The target was a DUF1653 domain-containing protein from a Chlamydiota bacterium.

Target sequence: MEALETDIPIGAIYRHYKGKEYKVLTVGRHSEDLTPYVVYQGLYYCESFGNYPIWVRPLELFLSSVVIDGQEVARFTLTHPPSSANE

Starting antibody Fv, numbered sequentially along each chain: VH: EVQLVESGGGLVQPGGSLRLSCAASEFTFSKYFMSWVRQAPGKGLEWVSVIYIRGYTYYADSVKGRFTISRDNSKNTLYLQMNSLRAEDTGVYYCARINSLSFAYWGQGTLVTVSS VL: DIQMTQSPSSLSASVGDRVTITCQASQDILENLNWYQQKPGKAPKLLIFDADVRFTGVPSRFSASGSGTDFTFTISSLQPEDIATYYCHQFSPHSATFGQGTRLEIK

Here is the predicted structure of the unmutated complex.
């Protein structure tokens, strides 16, 4: 069982391949099956779910890729590393 | 080109067991989620099970406790162990590779018939 | 469980027609909806993923749109090789649900 934090920088900003941006809030495990999940926050307003909606998805799906025009493209691409409180 | 080839289907009596295999080639098998999807004769598609890259598994309610999905990355092979088979399990079983949130590549299927 | 309802269950159309198939989810599924084509005796093929993105190699006459609960799939100019059953599909981390299928025939 691998440590959760090795796969994703908490506090980083990612861009979805369709253009919307998200902040990674934390990573945890589903308590019944131990599947790792990422908790991430949309940096946008969603008509159905309000301002800055919080989503949860299996970490392996968050880190997965789609195929666009014959090329593998990350579903989420890191755009800004985590901020430091001391900066 | 991604290749998925199912095998192991056949005729089996109710209550019996069967193990399906899906041989994968032309991609790095260990880096993808894999799934089984079935189709009863003349009917629509029904998802059966999924296995994650790190081996987490999920099942449709209709097969929980009877079917076990597994993978052997050293042999590039996906498995479905089917126990306590019922007539309603009859159908073509497809192996599918998941690309993110979709079944992007499918095998040709293998027929399972559960009949007295 | 989320239910996916396709309309119509079957249809006949002429070559060159615009064909529209709809899919309705029992709850909001955002853009987590895919479309597949299955020709008789063959495995399904992915056409559209994430509600509106064509999979590689899929002809431009196939398109789709929608989000939330209401989704639409369109063939802009029907070709003879488009005879098939079409399925919508909702993916979730723990399951997947297909619509019941729409059988398309050439009249």
């Amino acid at each position: 069982m691998e440590a959760l934090e090795t796969d994703i920088p908490i506090g980083a900003i990612y861009r979805h391949y369709k253009g919307k941006e998200y902040k990674v809030l934390t990573v945890g495990r589903h308590s019944e099956d131990l599947t790792p999940y990422v908790v991430y926050q949309g940096l946008y307003y969603c008509e159905s779910f309000g301002n800055y909606p919080i989503w949860v998805r299996p970490l392996e799906l968050f880190l997965s890729s789609v195929v666009i025009d014959g090329q593998e493209v990350a579903r989420f691409t890191l755009t800004h590393p985590p901020s430091s409180a001391n900066e | 080109e991604v290749q998925l080839v199912e095998s192991g289907g056949g005729l089996v009596q109710p209550g019996g067991s069967l193990r399906l295999s899906c041989a994968a080639s032309e991609f790095t098998f260990s880096k993808y989620f894999m799934s089984w999807v079935r189709q009863a004769p003349g009917k629509g598609l029904e998802w059966v099970s999924v296995i994650y890259i790190r081996g987490y598994t999920y099942y449709a309610d209709s097969v929980k406790g009877r079917f076990t999905i597994s993978r052997d990355n050293s042999k590039n092979t996906l498995y479905l162990q089917m126990n306590s088979l019922r007539a309603e399990d009859t159908g073509v079983y497809y192996c599918a590779r998941i690309n993110s949130l979709s079944f992007a590549y499918w095998g040709q299927g293998t027929l399972v018939t559960v009949s007295s | 469980d989320i239910q996916m309802t396709q309309s119509p269950s079957s249809l006949s159309a002429s070559v060159g027609d615009r064909v529209t198939i709809t899919c309705q989810a029992s709850q909001d599924i955002l853009e987590n909806l895919n479309w597949y084509q299955q020709k008789p005796g063959k495995a399904p093929k992915l056409l559209i993923f994430d509600a509106d993105v064509r999979f590689t190699g899929v002809p431009s006459r196939f398109s789709a749109s929608g989000s939330g609960t209401d989704f639409t799939f369109t063939i802009s100019s029907l070709q003879p090789e488009d005879i098939a059953t079409y399925y919508c599909h909702q993916f979730s981390p723990h399951s997947a649900t297909f619509g019941q299928g729409t059988r398309l025939e050439i009249k």

All structures and effects on binding described here were computed, not measured in a laboratory.

The first mutant, heavy-chain serine 100 to proline, was predicted to bind far worse than the starting design. The serine had hydrogen-bonded to target Ser64 and Arg75. Proline rested against target Ser64 and Ser65 and held Arg75 only through its backbone. Losing the hydroxyl, stiffening CDR-H3, or both may have been responsible.

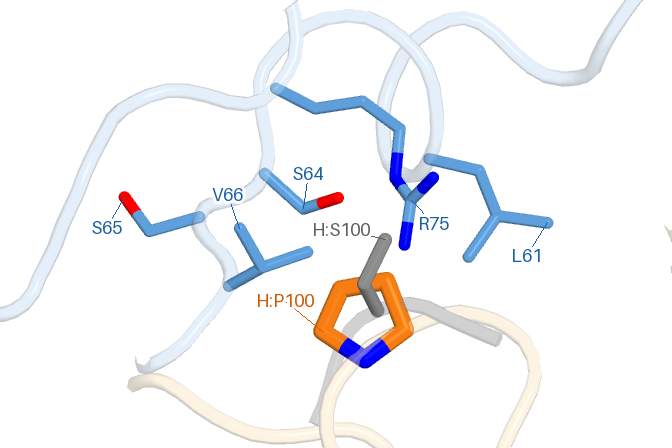
Heavy-chain serine 100 to proline near target Ser64, Ser65 and Arg75, with the old side chain gray, the new one orange and target residues blue. In every panel, a dashed line is a polar contact in that particular model; a bond that most other predictions lack is treated as absent in the text.

Changing light-chain histidine 94 to lysine left predicted binding about the same, and the edit was not kept. This CDR-L3 position traded a hydrogen bond to target Tyr37 for a salt bridge to target Asp33. Heavy-chain Ser100 also switched from target Ser64 and Arg75 to Val66 and Val67, so gains and losses may have cancelled.

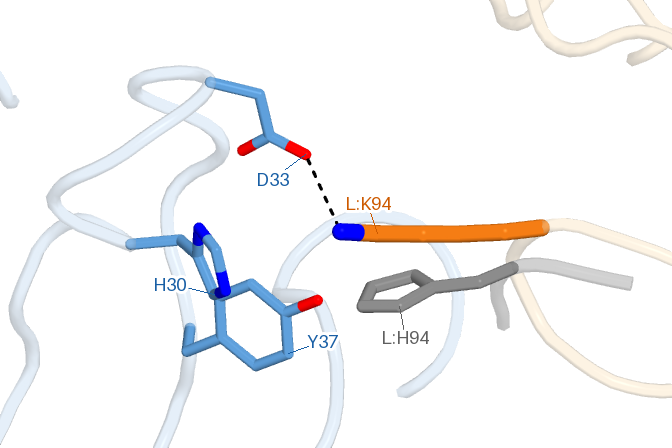
Light-chain histidine 94 to lysine, with target His30, Asp33 and Tyr37.

The next mutant combined heavy-chain tyrosine 52 to tryptophan, heavy-chain serine 100 to leucine and light-chain asparagine 32 to tyrosine, and came out far behind in the prediction. The original tyrosine had lain against target Thr35, Pro58 and Glu60, the serine had bonded to target Ser64 and Arg75, and the asparagine had just reached target Arg57. Every replacement was larger, so crowding was plausible, but the mutant could not be placed reliably on the target.

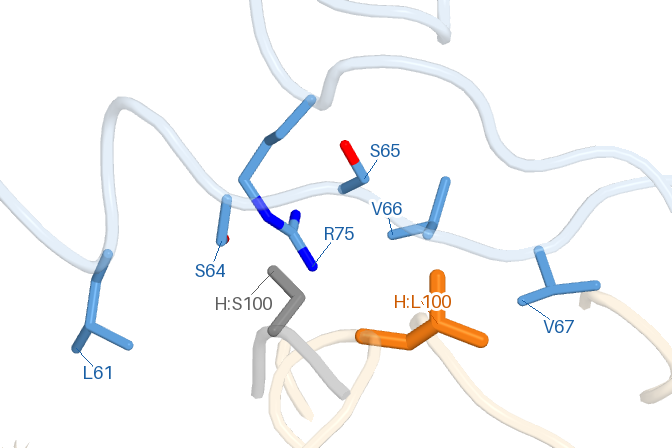
Heavy-chain serine 100 to leucine, overlaid on the earlier design's pose, with target Ser64, Val66 and Arg75.

Heavy-chain tyrosine 32 to lysine, in CDR-H1, was predicted to stabilize the complex, and this mutant became the working design. A hydrogen bond to target Glu72 became a salt bridge, suggesting that the carboxylate was better served by a positive charge than by a hydroxyl. Heavy-chain Asn99 also gained hydrogen bonds to target Glu72 and the backbone of target Ser65.

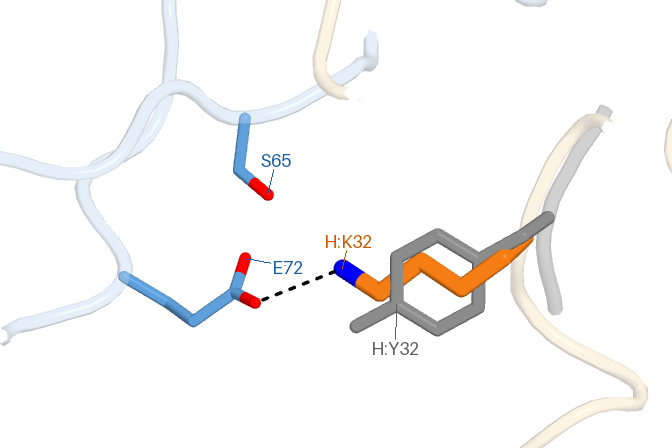
Heavy-chain tyrosine 32 to lysine, with target Ser65 and Glu72.

With heavy-chain leucine 101 changed to tryptophan, the antibody was predicted to bind far worse than the working design. This CDR-H3 leucine had packed against target Leu61 and Arg75. Tryptophan kept Leu61 but left Arg75 for target Pro58, while heavy-chain Asn99 lost its new hydrogen bonds and heavy-chain Ser100 lost its bond to target Ser64. The bulky ring probably displaced the loop.

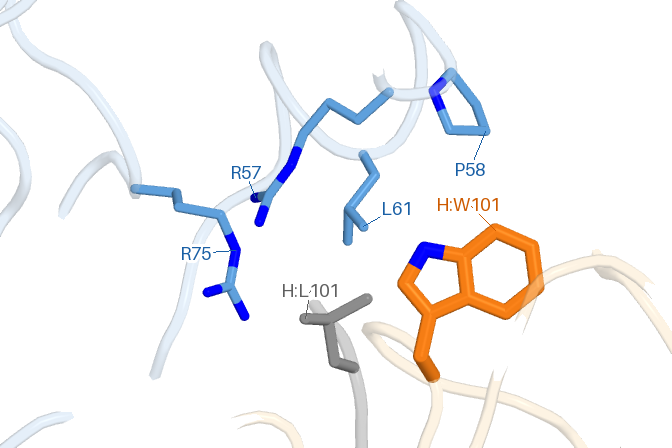
Heavy-chain leucine 101 to tryptophan, with target Pro58, Leu61 and Arg75.

At the same position, heavy-chain leucine 101 to glutamate came out ahead in the prediction and joined the working design. Glutamate still lay against target Arg75 and added a salt bridge to target Arg57. An acid near these arginines apparently outweighed the loss of its packing with target Leu61, the heavy-chain Asn99 hydrogen bonds, and a salt bridge between heavy-chain Arg97 and target Glu72.

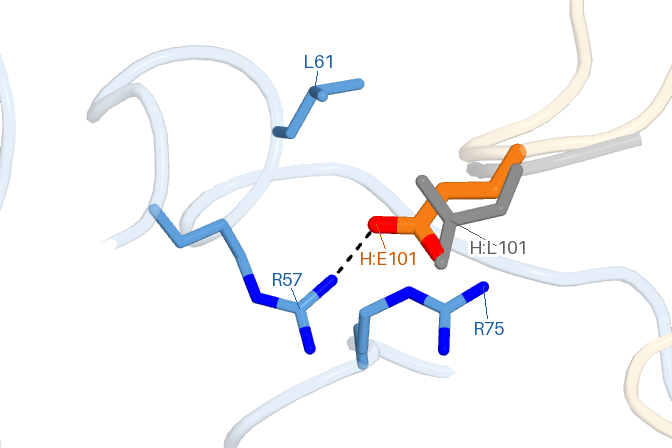
Heavy-chain leucine 101 to glutamate, with target Arg57, Leu61 and Arg75.

In CDR-H2, heavy-chain arginine 54 to leucine was predicted to destabilize the complex and was set aside. Both side chains packed against target Glu60, but the backbone hydrogen bond to that residue disappeared in the mutant. Leucine has the same backbone groups as arginine, so a small shift of the loop was a likely cause.

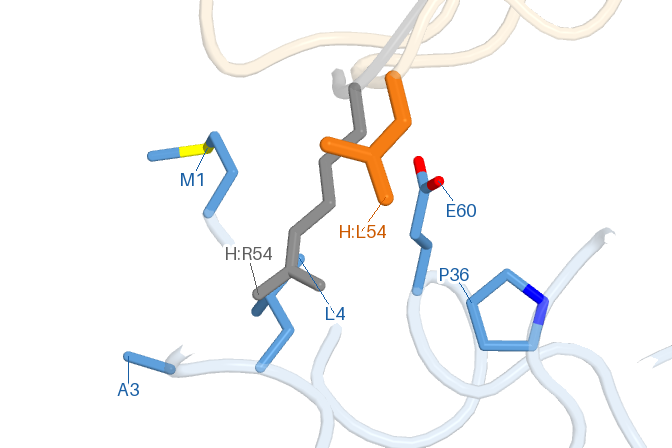
Heavy-chain arginine 54 to leucine, with target Leu4, Pro36 and Glu60.

Light-chain histidine 94 to lysine, tried on the updated working design, again made little difference to predicted binding and was not retained. Lysine gave up the hydrogen bond to target Tyr37 for one to target His30 and a salt bridge to target Asp33, seemingly an even exchange of polar contacts.

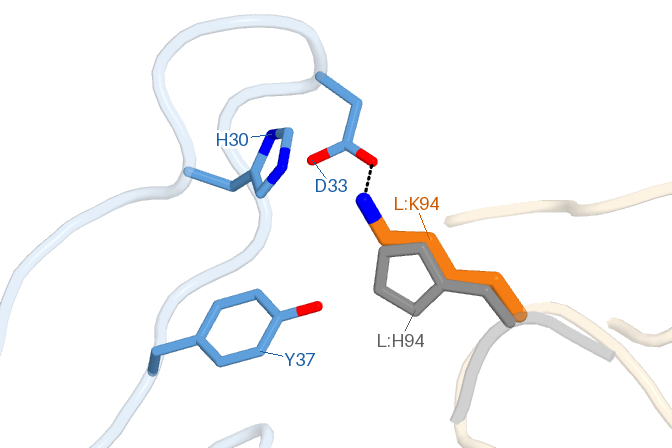
Light-chain histidine 94 to lysine, beside target His30, Asp33 and Tyr37.

The mutant carrying heavy-chain tyrosine 56 to arginine was predicted to bind worse. The CDR-H2 tyrosine had covered target Thr35 and Pro36 and hydrogen-bonded to target Arg29, whereas arginine only leaned on target Asp33. Heavy-chain Tyr52, Ile53 and Tyr58 lost contacts too, suggesting that the ring helped seat the whole loop.

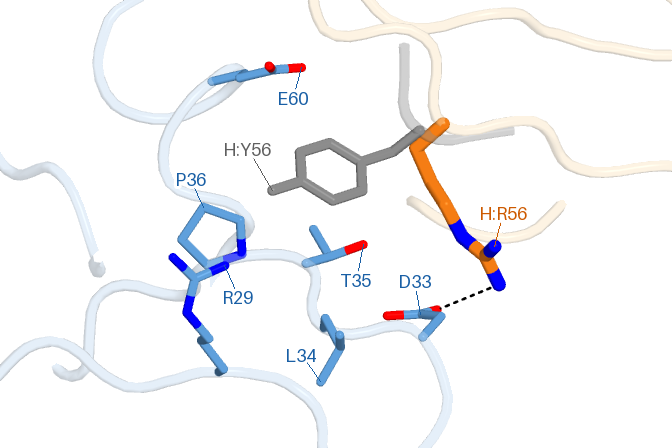
Heavy-chain tyrosine 56 to arginine, with target Arg29, Asp33, Thr35 and Pro36.

Made together, the heavy-chain edits tyrosine 52 to asparagine, arginine 54 to glycine and tyrosine 56 to arginine were predicted to destabilize the complex greatly. Asparagine lost the ring's packing against target Pro58 and Glu60, and glycine made no lasting contact. The new arginine formed a salt bridge with target Asp33, but heavy-chain Lys32 lost its bridge to target Glu72. Stripping so much packing from CDR-H2 probably did the damage, though no edit could be singled out.

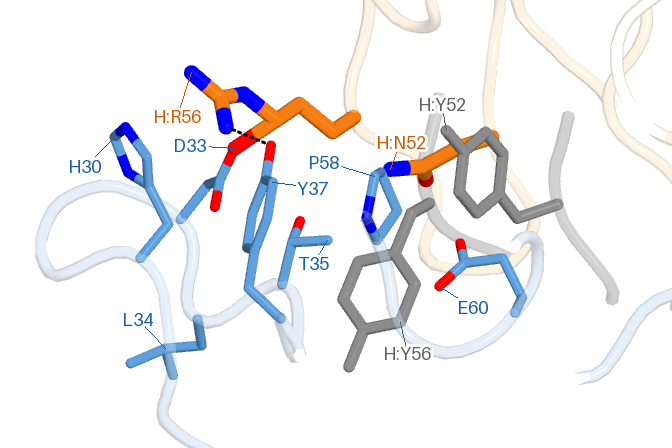
Heavy-chain tyrosine 56 to arginine and tyrosine 52 to asparagine, with target Asp33, Thr35, Pro58 and Glu60.

Light-chain phenylalanine 55 to histidine came out about level in the prediction, and phenylalanine stayed. In the working design this CDR-L2 ring only grazed target Val67, and histidine had no consistent partner, so there was probably little to lose.

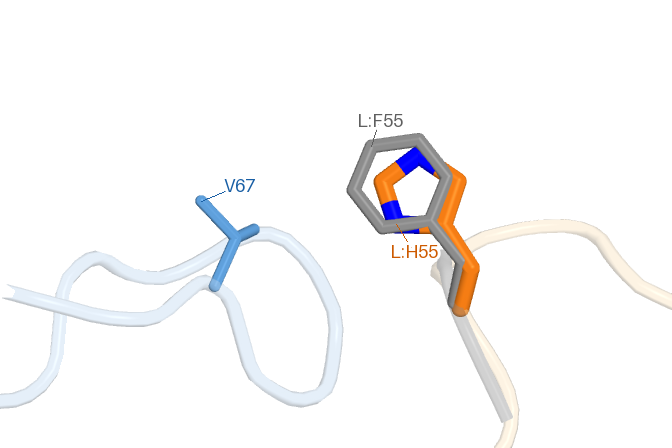
Light-chain phenylalanine 55 to histidine, with target Val67.

Another mutant joined heavy-chain tyrosine 56 to arginine, heavy-chain glutamate 101 to leucine and light-chain leucine 30 to aspartate, and was predicted to bind far worse. The heavy-chain edits removed the hydrogen bond to target Arg29 and the salt bridge to target Arg57, and each installed a residue that had fared worse in a single comparison. In CDR-L1, leucine had nestled against target Phe49 and Trp55, while aspartate scarcely reached Trp55. A charge would be expected to suit that aromatic patch poorly, but its own cost was not isolated.

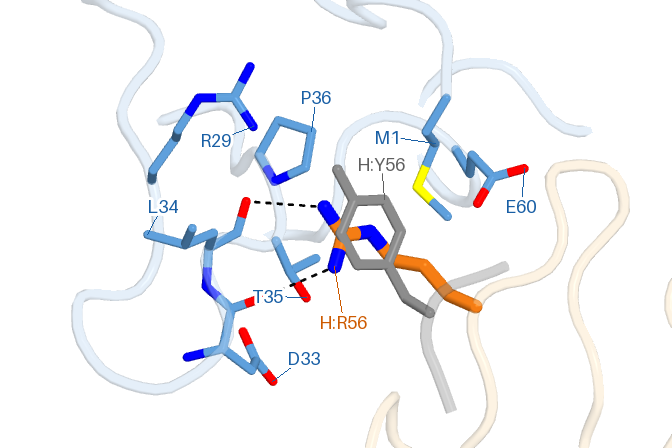
Heavy-chain tyrosine 56 to arginine, beside target Arg29, Asp33 and Thr35.

Changing light-chain aspartate 50 to tryptophan put the mutant far behind in the prediction. This CDR-L2 aspartate had made a hydrogen bond to target Tyr17, a backbone hydrogen bond to target Lys18 and a salt bridge to target Arg75. No trustworthy pose emerged with tryptophan, so a mismatch between its large neutral ring and this polar site could only be inferred.

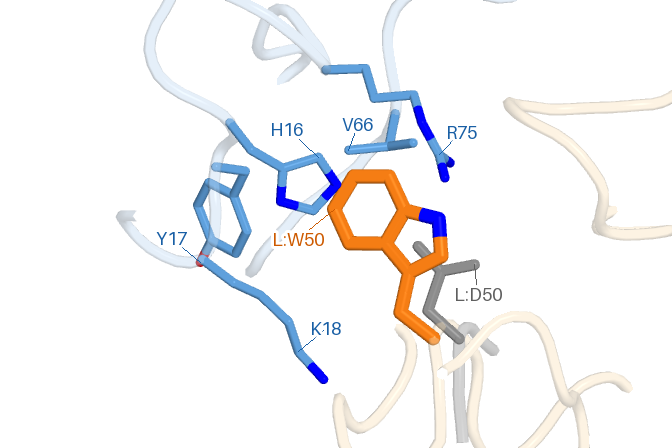
Light-chain aspartate 50 to tryptophan, with target Tyr17, Lys18 and Arg75.

A mutant combining heavy-chain arginine 54 to leucine, heavy-chain isoleucine 98 to leucine and light-chain histidine 94 to lysine was predicted to bind better, and all three edits entered the working design. This time heavy-chain Leu54 kept the backbone hydrogen bond to target Glu60, and light-chain Lys94 again exchanged target Tyr37 for Asp33. Heavy-chain Phe33 gained packing with target Ser64, heavy-chain Tyr52 moved from target Pro58 to Leu61, and heavy-chain Tyr56 bonded to the backbone of target Leu34. Heavy-chain position 98 had no stable target contact before or after, and neither other edit had helped alone, so the contacts did not reveal which was responsible.

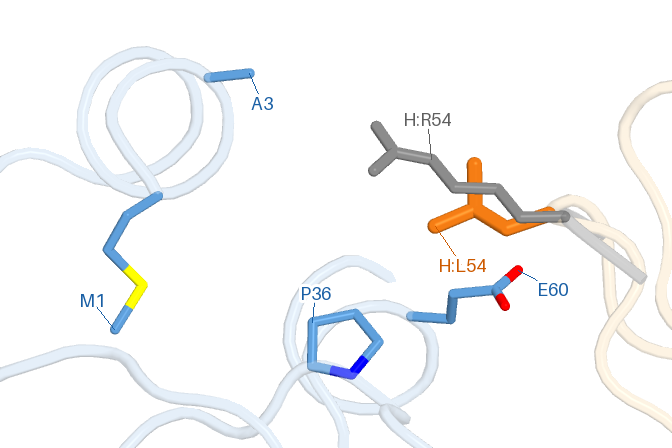
Heavy-chain arginine 54 to leucine, beside target Ala3, Pro36 and Glu60.

Predicted binding was essentially unchanged by light-chain aspartate 28 to threonine, which was not carried forward. Either residue at this CDR-L1 position merely brushed target Phe49, and the charge seemed to matter little.

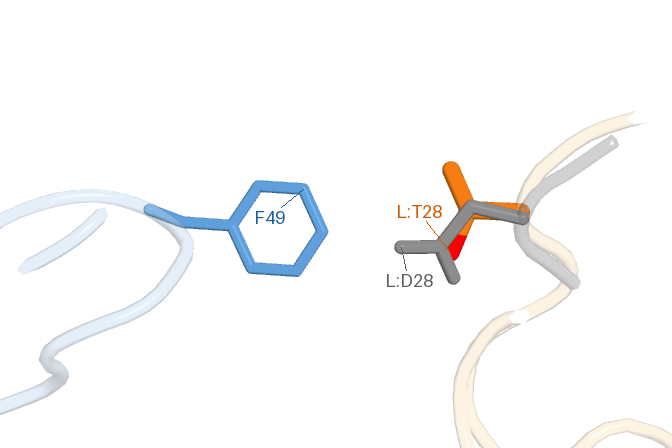
Light-chain aspartate 28 to threonine, with target Phe49.

Heavy-chain leucine 54 to glycine was predicted to bind about as well as the working design, which kept its leucine. Glycine lost the packing against target Glu60 but preserved the backbone hydrogen bond, hinting that this bond mattered more than the side chain. Heavy-chain Tyr56 lost its hydrogen bonds and heavy-chain Tyr52 its contact with target Glu60, at no evident cost.

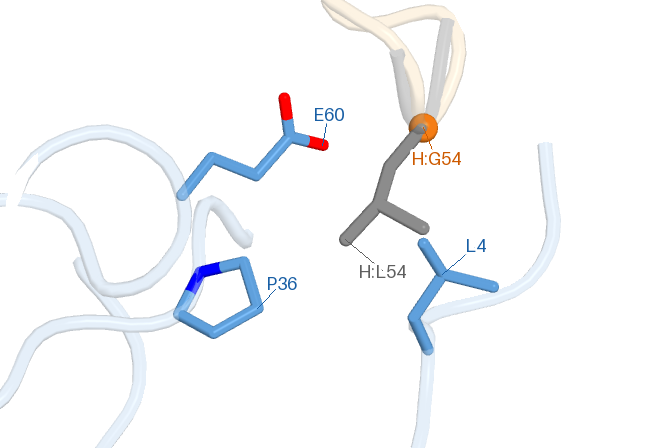
Heavy-chain leucine 54 to glycine, with target Leu4, Pro36 and Glu60.

The combination of heavy-chain tyrosine 56 to aspartate, heavy-chain serine 100 to proline and light-chain valine 53 to phenylalanine was predicted to destabilize the complex severely. Aspartate lost nearly all of the tyrosine's hold on target Arg29 and Leu34 through Pro36, and proline replaced the hydrogen bonds to target Ser64 and Arg75 with packing. Phenylalanine extended the valine's contact with target Tyr17 to Lys18 and Ile68, but light-chain Asp50 lost its salt bridge to target Arg75. Earlier single edits made the heavy-chain changes likely contributors, while the phenylalanine's own effect remained unknown.

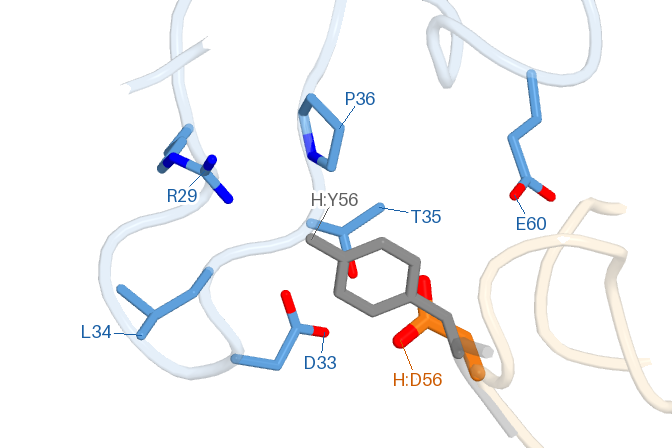
Heavy-chain tyrosine 56 to aspartate, with target Arg29, Leu34, Thr35 and Pro36.

The best design overall carried heavy-chain tyrosine 32 to lysine, arginine 54 to leucine, isoleucine 98 to leucine and leucine 101 to glutamate, plus light-chain histidine 94 to lysine. It was predicted to bind far better than the starting design, with a confidently modelled interface.

Final sequence: VH: EVQLVESGGGLVQPGGSLRLSCAASEFTFSKKFMSWVRQAPGKGLEWVSVIYILGYTYYADSVKGRFTISRDNSKNTLYLQMNSLRAEDTGVYYCARLNSESFAYWGQGTLVTVSS VL: DIQMTQSPSSLSASVGDRVTITCQASQDILENLNWYQQKPGKAPKLLIFDADVRFTGVPSRFSASGSGTDFTFTISSLQPEDIATYYCHQFSPKSATFGQGTRLEIK

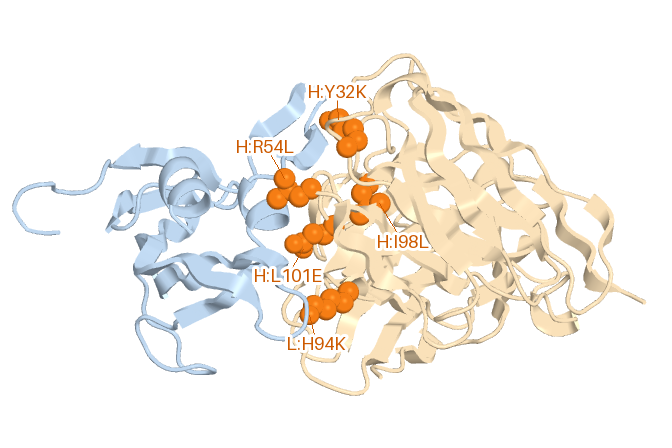
The whole final complex, with the target pale blue, the antibody pale orange and side chains that differ from the start as orange spheres.

The predictions favored charges matched to the target: lysine at heavy-chain 32 facing target Glu72, and glutamate at heavy-chain 101, which in the final design bridged target Arg57 and Arg75. They also favored keeping a small polar serine at heavy-chain 100, an aspartate at light-chain 50 near target Arg75, and a tyrosine at heavy-chain 56, whose packing over target Thr35 and Pro36 seemed more important than its hydrogen bonds. Support for aromatic heavy-chain Tyr52 and hydrophobic light-chain Leu30 came only from combined edits.

Light-chain positions 28, 55 and 94 tolerated the replacements tried, as did heavy-chain 54 when its backbone bond to target Glu60 survived. The predictions disfavored tryptophan at heavy-chain 101 or light-chain 50, proline at heavy-chain 100, and a charged side chain in place of the ring at heavy-chain 56.